# Mutating a minibinder against a bacterial DUF458 protein

The target is a DUF458 domain-containing protein from bacteria. Its binding site is mostly helical, with aliphatic and aromatic side chains lying among charged ones.

Target sequence: MEAKESLTFKTAYGKKLEETELISEIKQFIAADEKFSYKVLVGTDSERHHEYVDFVSVIVVHRVGMGARYFWRRTLLKEKMEMQRRLWQEALDSLEVSRELLKLLVEIKDSFSFEMHIDVGKNGKSQTVMSEIANLVRGYGVAFKFKPDAYAASTIADRLI

The binder is a 63-residue miniprotein with three helices.

Starting sequence: MLEELKRIVREISEQYGASERTKNELYRLAEMMAPLIEEQPELYKVFVFTVKFIADLEEMQRQ

Backbone model:
Amino acid sequence: MEAKESLTFKTAYGKKLEETELISEIKQFIAADEKFSYKVLVGTDSERHHEYVDFVSVIVVHRVGMGARYFWRRTLLKEKMEMQRRLWQEALDSLEVSRELLKLLVEIKDSFSFEMHIDVGKNGKSQTVMSEIANLVRGYGVAFKFKPDAYAASTIADRLI
Amino acid sequence: MLEELKRIVREISEQYGASERTKNELYRLAEMMAPLIEEQPELYKVFVFTVKFIADLEEMQRQ
Repeated sequence: MEAKESLTFKTAYGKKLEETELISEIKQFIAADEKFSYKVLVGTDSERHHEYVDFVSVIVVHRVGMGARYFWRRTLLKEKMEMQRRLWQEALDSLEVSRELLKLLVEIKDSFSFEMHIDVGKNGKSQTVMSEIANLVRGYGVAFKFKPDAYAASTIADRLI
Repeated sequence: MLEELKRIVREISEQYGASERTKNELYRLAEMMAPLIEEQPELYKVFVFTVKFIADLEEMQRQ
């Protein structure tokens, strides 16, 4: 049973935002200066430690040419994960955040472009699956970028892990 | 496995009113992923979520 989880994220400085506050922050940032182009990015990175795995999902709202706002969420899992399973969990987390975020931002859908940053690793079957999903969703206005283009998510993860 | 994935596509497509083009794309995804899900069960969630995501995206584009 998949429960719908609220989008609870922190600002770059650690202030916790509940879902309503998160969406308000994003909408206000985009509305504040409508002459700019905006890009919304979602990515998830993970780092393995000897007893746990850190997953960090990041939402970046990029005012192209003029800075960005960053929001992040961290989940610690005390379990061993092989690399391929960990990469699928990263992709699933990004898809879940992206789906909920896009639904909540539907009123301003024409005010930004959207992309996901996904790491598919070196496994050929994983690359094929993700490429087919990427091609499919691209027809609906969602772009994919594959590593190493997930710089913003990696930067936040490095500072927290 | 393929029959279950097709059932999921059918149910979600009917719930969201997905176009015939979208349904056909989702059926193709099911055919591609079914044998892979048998090898890596974790992909089941990826499939189900992708179907829901595409249905939502198409619904959001309708005006």

Every structure and binding outcome here comes from computation, and none has been measured. Each round mutates the working design, meaning the best one so far, beginning with the starting sequence.

## Round 1: E39W

Is the E39W variant expected to keep, gain or lose binding to the target?

Prediction: Likely to keep it.

In binder helix 2, E39 forms a salt bridge with target K125. Tryptophan gives that up and finds no lasting partner. Elsewhere, binder E42 pairs with target R85 and binder V46 meets target W88, which may offset the loss. The mutation is not kept.

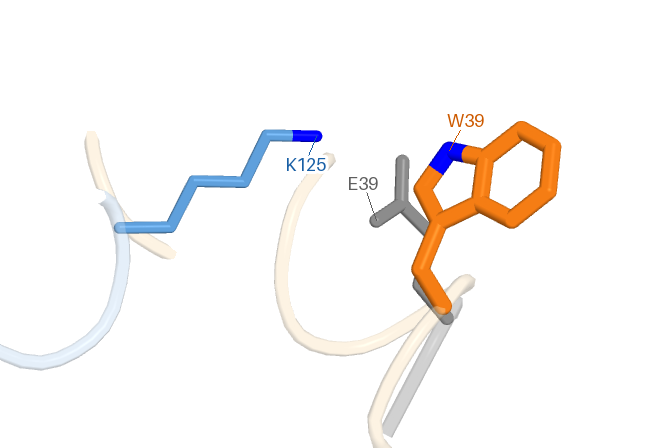
E39W beside target K125, with the old side chain gray, the new one orange and target residues blue. In every panel, a dashed line is a polar contact in that particular model; the description keeps to bonds found in a majority of the models.

## Round 2: L36W

Does L36W give the target a stronger predicted partner than the working design?

Prediction: No, an equivalent one.

Binder L36, in helix 2, only grazes target K125 and V129. The larger tryptophan rests against both and against T128, while binder L29 reaches target L136. The added contact brings no clear benefit, so leucine stays.

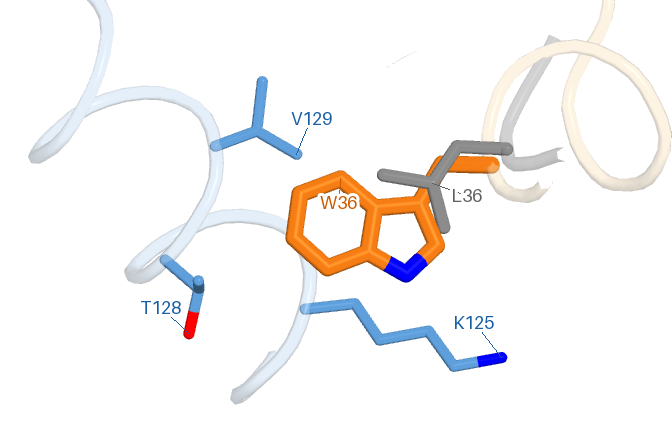
L36W with target K125, T128 and V129.

## Round 3: F53K

Is the F53K variant predicted to bind the target worse?

Prediction: Yes, far worse.

From binder helix 3, F53 nestles among target L95, S98, R99, L102 and M116. With lysine there, the binder cannot be reliably placed on the target. A likely reason is that a charged group is costly to bury in this largely nonpolar pocket. F53 stays.

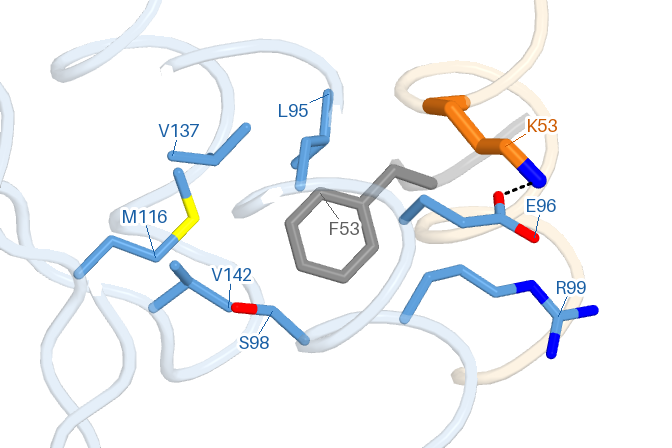
F53K with target residues including L95, S98, R99 and M116.

## Round 4: L26M

Does the L26M variant outperform the working design in predicted binding?

Prediction: No, they perform alike.

L26 in binder helix 2 just brushes target L136, and methionine makes no consistent contact. Binder L29 picks up target L136, while binder F53 loses target M116. Position 26 appears peripheral, and the mutation is dropped.

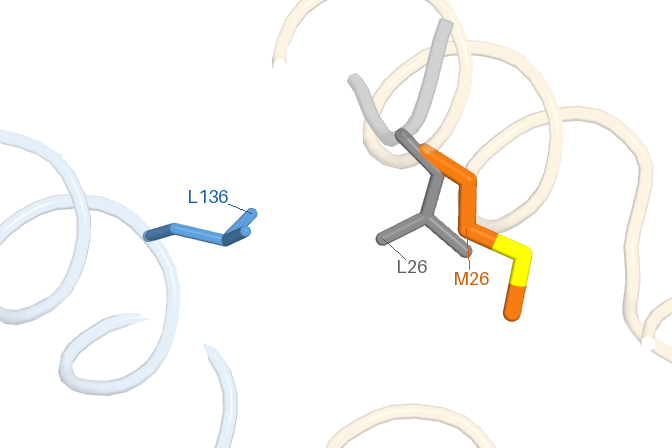
L26M near target L136.

## Round 5: Q40V

Should we expect Q40V to keep, gain or lose binding?

Prediction: Likely to keep it.

Q40, in a binder loop, hydrogen-bonds to target W88. Valine's side chain cannot do so and only skims the ring. Meanwhile, binder L43 gains contact with target V129 as binder M32 loses it. The hydrogen bond seems dispensable, but valine offers no advantage and is not adopted.

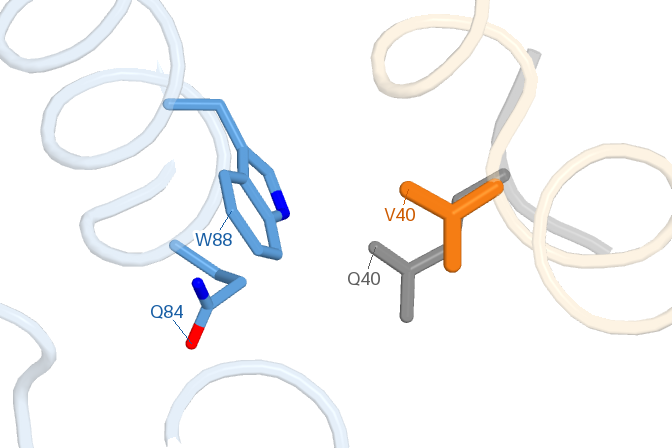
Q40V with target Q84 and W88.

## Round 6: K45E+I54F

Is K45E+I54F expected to give the target a stronger partner?

Prediction: No, a much weaker one.

Both positions lie in binder helix 3. E45 still touches target L92, as lysine does. F54 retains isoleucine's contacts with target L136 and Y140 but loses V137. New packing appears elsewhere, yet hydrogen bonds vanish from binder Q40 to target W88 and from binder Q61 to the backbone of target Y140.

The charge reversal, the new ring or their combination could be responsible, and this round cannot separate them. Neither mutation is kept.

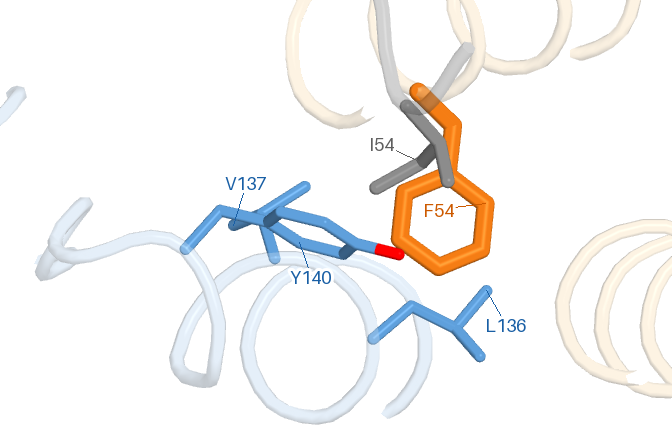
I54F with target L136, V137 and Y140.

## Round 7: Q40V+E58V

Is the Q40V+E58V variant expected to bind worse?

Prediction: No, about equally.

In the binder loop, V40 again trades a hydrogen bond to target W88 for a glancing touch. In helix 3, V58 lies against target Y140 as glutamate does, suggesting that this contact needs no charge. Binder Y16 and Q61 lose their hydrogen bonds to the target, while binder D56 and L57 add packing. The starting sequence remains the working design.

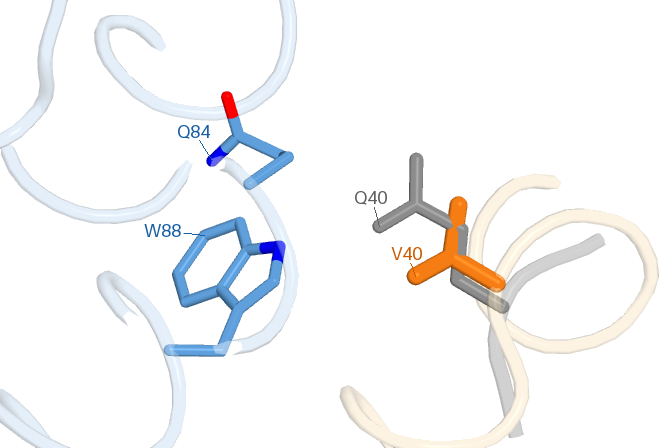
Q40V, one mutation of the pair, with target Q84 and W88.

## Round 8: K52L+I54V

Is K52L+I54V predicted to outperform the working design at binding?

Prediction: Yes, it outperforms.

In binder helix 3, L52 preserves lysine's contact with target R99. The smaller V54 still meets target L136 and Y140 but no longer reaches V137, and binder M32 loses target V129.

These contacts do not explain the gain. Removing a positive charge beside target R99 may ease repulsion, although neither mutation is tested alone. Both enter the working design.

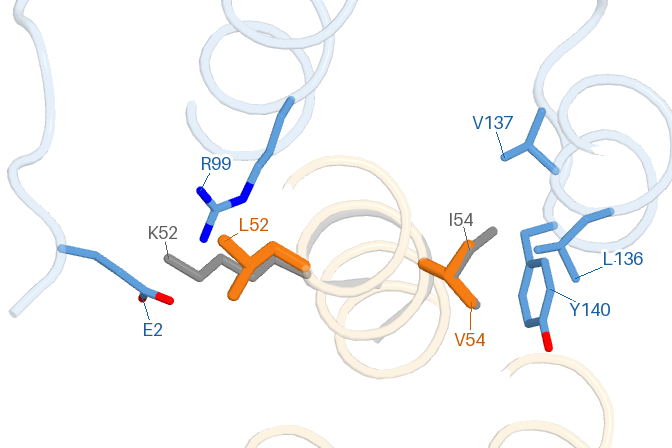
K52L+I54V with target residues including R99, L136, V137 and Y140.

## Round 9: F53W

Is F53W expected to keep, gain or lose binding?

Prediction: Likely to keep it.

Tryptophan occupies the same pocket from binder helix 3, retaining target L95, S98, R99, M116 and V142 while exchanging L102 for V137. Binder helix 2 gains some packing, but binder T22 and V54 lose interactions with target Y140, and binder L52 loses target R99. The pocket appears to accept either aromatic ring, in contrast to lysine. F53 is retained.

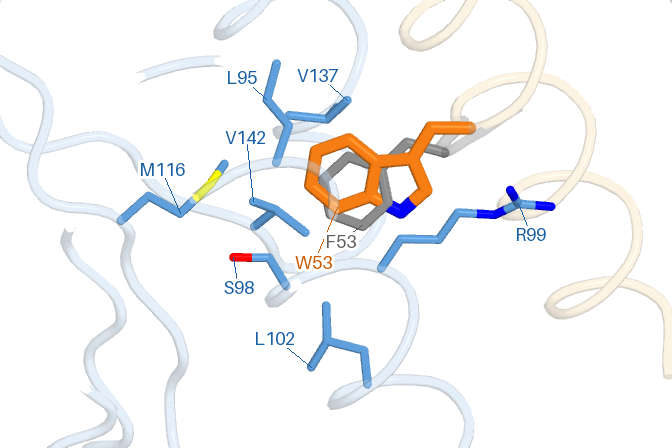
F53W among target L95, S98, R99, L102, M116, V137 and V142.

## Round 10: L43A

Does L43A make a stronger predicted partner for the target?

Prediction: Yes, a stronger partner.

Alanine, like leucine, touches target W88 from binder helix 3. The differences arise in helix 2: binder L29 gains target I133, binder M32 regains target V129, and binder L36 shifts from target K125 to W88. A smaller side chain may let that neighboring helix settle more snugly against the target. L43A joins K52L+I54V in the working design.

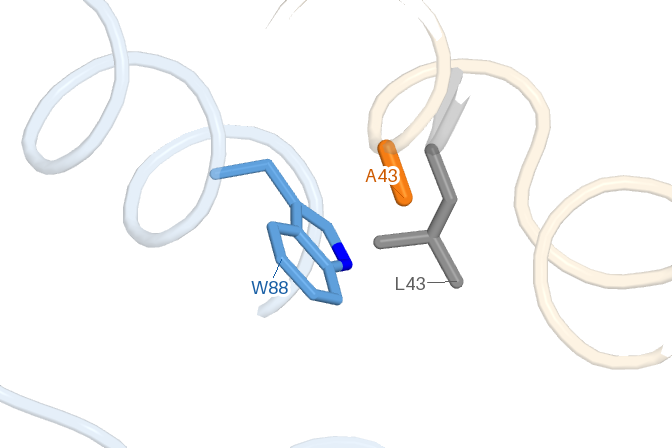
L43A beside target W88.

## Round 11: K23L+F49Y

Is K23L+F49Y predicted to bind the target worse?

Prediction: No, about equally.

Position 23 in binder helix 2 has no persistent target contact with either side chain. In helix 3, Y49 keeps phenylalanine's contacts with target L92, L95 and E96, and adds packing and a hydrogen bond with target E2. Binder E42 also forms a salt bridge with target R85. These additions yield no clear gain, and the pair is set aside.

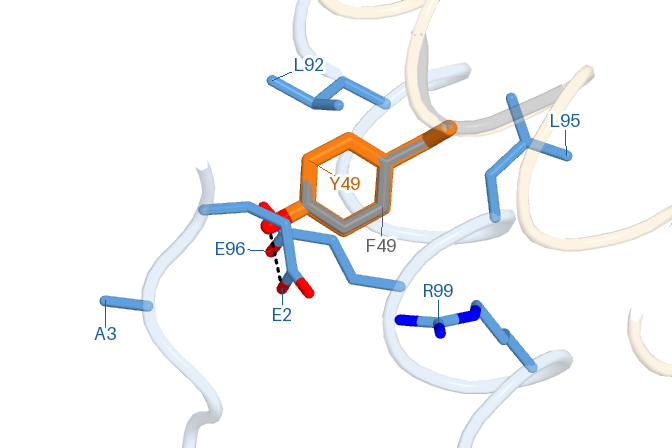
F49Y with target residues including E2, L92, L95 and E96.

## Round 12: F49Y

Does F49Y alone outperform the working design in predicted binding?

Prediction: No, they perform alike.

Tyrosine in binder helix 3 covers target L92, L95 and E96 just as phenylalanine does. The hydrogen bond to target E2 does not recur, so it is probably not a dependable feature of the added hydroxyl. F49 stays.

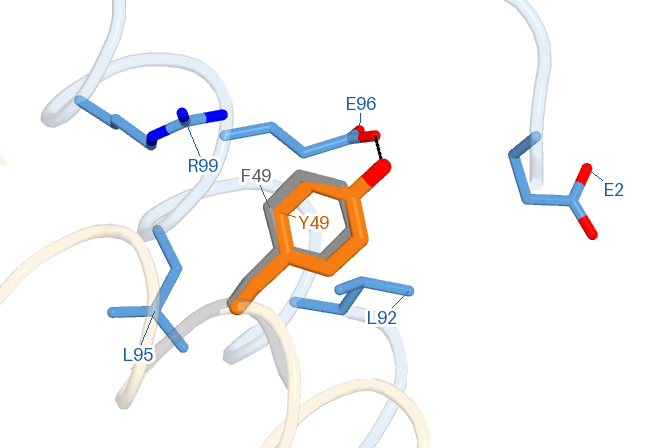
F49Y with target E2, L92, L95, E96 and R99.

## Round 13: M32Q

Should M32Q be expected to keep, gain or lose binding?

Prediction: Likely to keep it.

M32 in binder helix 2 lies against target V129 and E132. Glutamine, similar in length but polar, holds only the contact with E132. Beside that charged residue, a polar side chain seems acceptable. The working design keeps methionine.

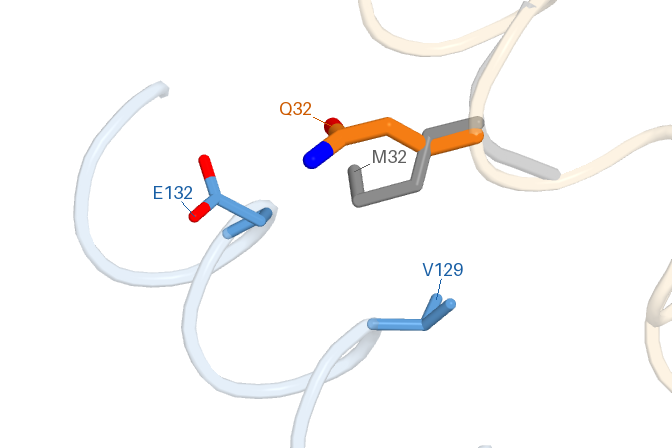
M32Q with target V129 and E132.

## Round 14: E42Y

Is E42Y predicted to give the target a stronger partner?

Prediction: No, an equivalent one.

Early in binder helix 3, E42 leans against target R85 and W88, and tyrosine does the same. An aromatic ring can stack with arginine or tryptophan, but here it gains no new partner. The mutation is not carried forward.

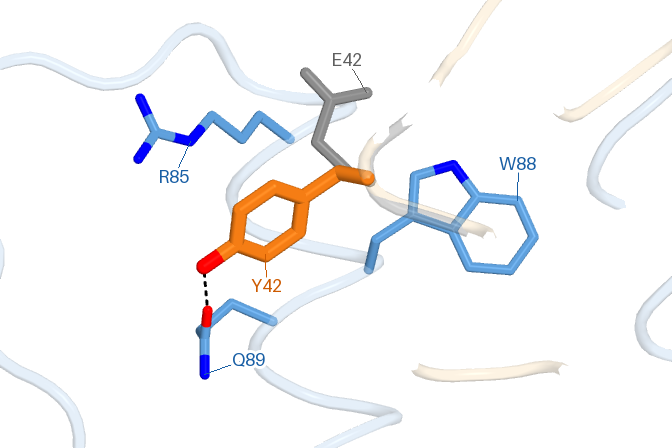
E42Y with target R85, W88 and Q89.

## Round 15: K45R+D56E

Is K45R+D56E expected to bind worse than the working design?

Prediction: No, about equally.

Both mutations conserve charge in binder helix 3. R45 maintains the contact with target L92, and E56 maintains aspartate's salt bridges to target R99 and K103. Hydrogen bonds are lost from binder Y16 to target R99 and from binder Q40 to target N123. The preserved charges may explain the tolerance. Neither mutation is adopted.

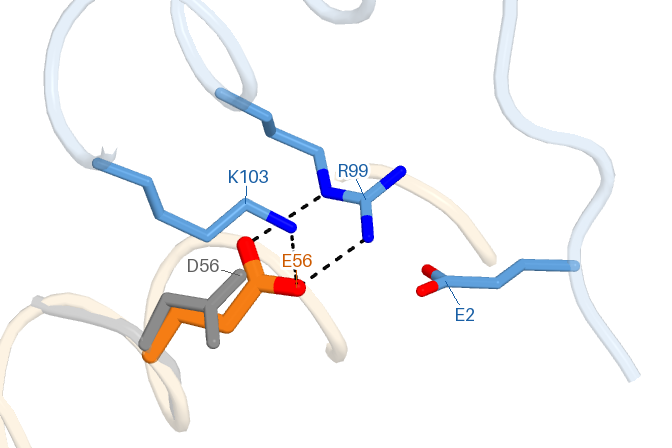
D56E with target E2, R99 and K103.

## Round 16: V54W

Is V54W expected to outperform the working design at binding?

Prediction: No, they perform alike.

V54 in binder helix 3 touches target L136 and Y140. Tryptophan leaves L136 but stays against Y140 and hydrogen-bonds to it. Binder F53 and L57 gain target V137, while binder Y16 and T22 lose their hydrogen bonds to the target.

A large ring fits in this background, so bulk at position 54 is a doubtful explanation for round 6. Valine stays.

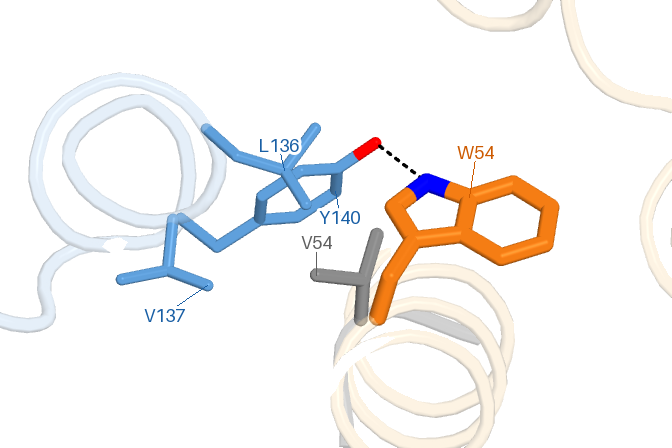
V54W with target L136, V137 and Y140.

## Round 17: F49N

Is the F49N variant predicted to keep, gain or lose binding?

Prediction: Likely to keep it.

The small, polar asparagine in binder helix 3 still reaches target L92 and L95, though it loses E96. Binder Q40 also loses its hydrogen bond to target N123. Together with the tyrosine results, this suggests that position 49 is permissive and needs no ring. The working design is unchanged.

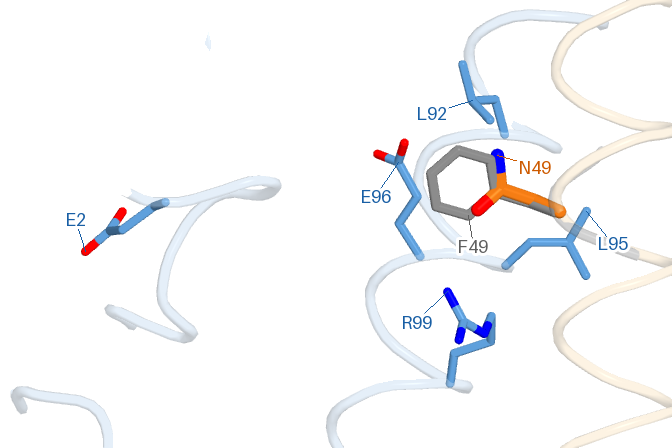
F49N with target residues including L92, L95 and E96.

## Round 18: V46S

Does V46S give the target a stronger predicted partner?

Prediction: No, a weaker one.

V46 in binder helix 3 sits against target W88 and L92. Serine reaches only W88, and farther along the helix binder D56 loses its salt bridge to target K103. A small hydroxyl-bearing side chain probably covers this nonpolar patch less well than valine's methyl groups do. V46 stays.

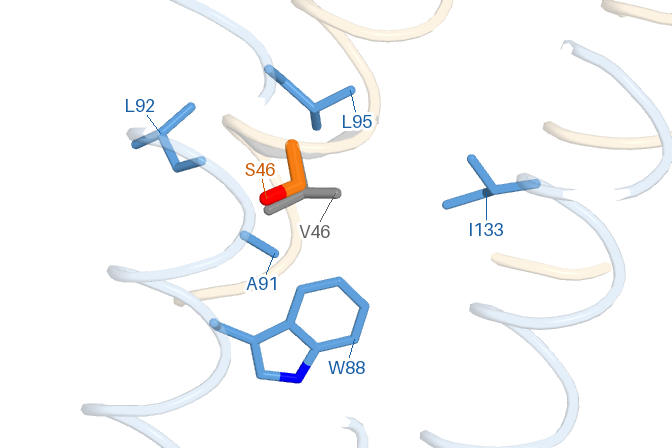
V46S with target W88, A91, L92, L95 and I133.

## Round 19: M33I+E39R

Is the M33I+E39R variant predicted to bind worse?

Prediction: No, about equally.

In binder helix 2, I33 keeps methionine's contact with target V129 and adds W88. R39 gives up glutamate's salt bridge to target K125 and only brushes target E82 and R85. Packing shifts elsewhere, and hydrogen bonds to target R99 and N123 are lost. As in round 1, the bridge to target K125 seems replaceable. The pair is not kept.

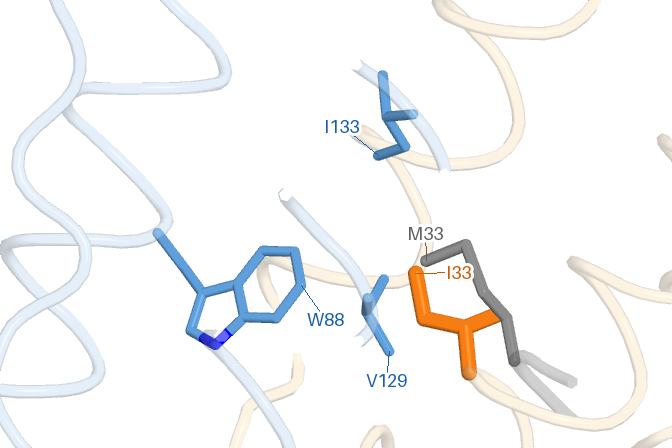
M33I with target W88, V129 and I133.

## The final design

The best design overall carries L43A+K52L+I54V. It is predicted to bind far better than the starting design, and its interface is modelled with confidence.

Final sequence: MLEELKRIVREISEQYGASERTKNELYRLAEMMAPLIEEQPEAYKVFVFTVLFVADLEEMQRQ

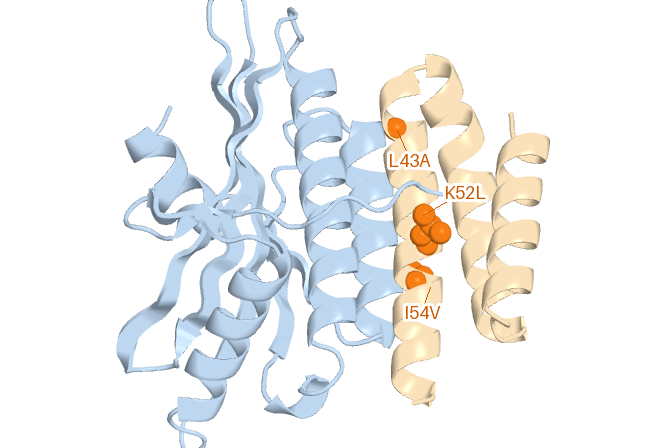
The final complex, with the target pale blue, the binder pale orange and the side chains changed by L43A+K52L+I54V as orange spheres.

## What this target wants from a binder

The predictions favor a largely nonpolar face on binder helix 3, supported by helix 2. The clearest preferences are an aromatic residue at binder position 53, in the pocket around target L95 and M116, and a nonpolar one such as valine at position 46, against target W88 and L92. They also favor the small alanine over leucine at binder position 43, and leucine at 52 together with valine at 54, a benefit shown only for the pair.

At binder position 56, either acidic side chain pairs with target R99 and K103. Binder T50, L57, M60 and Q61 extend the modelled interface over target I133, Y140, V142 and L102, although their preferences are untested. Binder positions 32, 36, 39, 40, 42 and 49 tolerate the substitutions tried without improving, so an extra contact or hydrogen bond does not by itself promise stronger predicted binding.

The predictions argue against lysine at binder position 53, serine at 46 and the combination K45E+I54F. They favor keeping the central contacts nonpolar and leaving room near target W88 for the binder's helices to settle.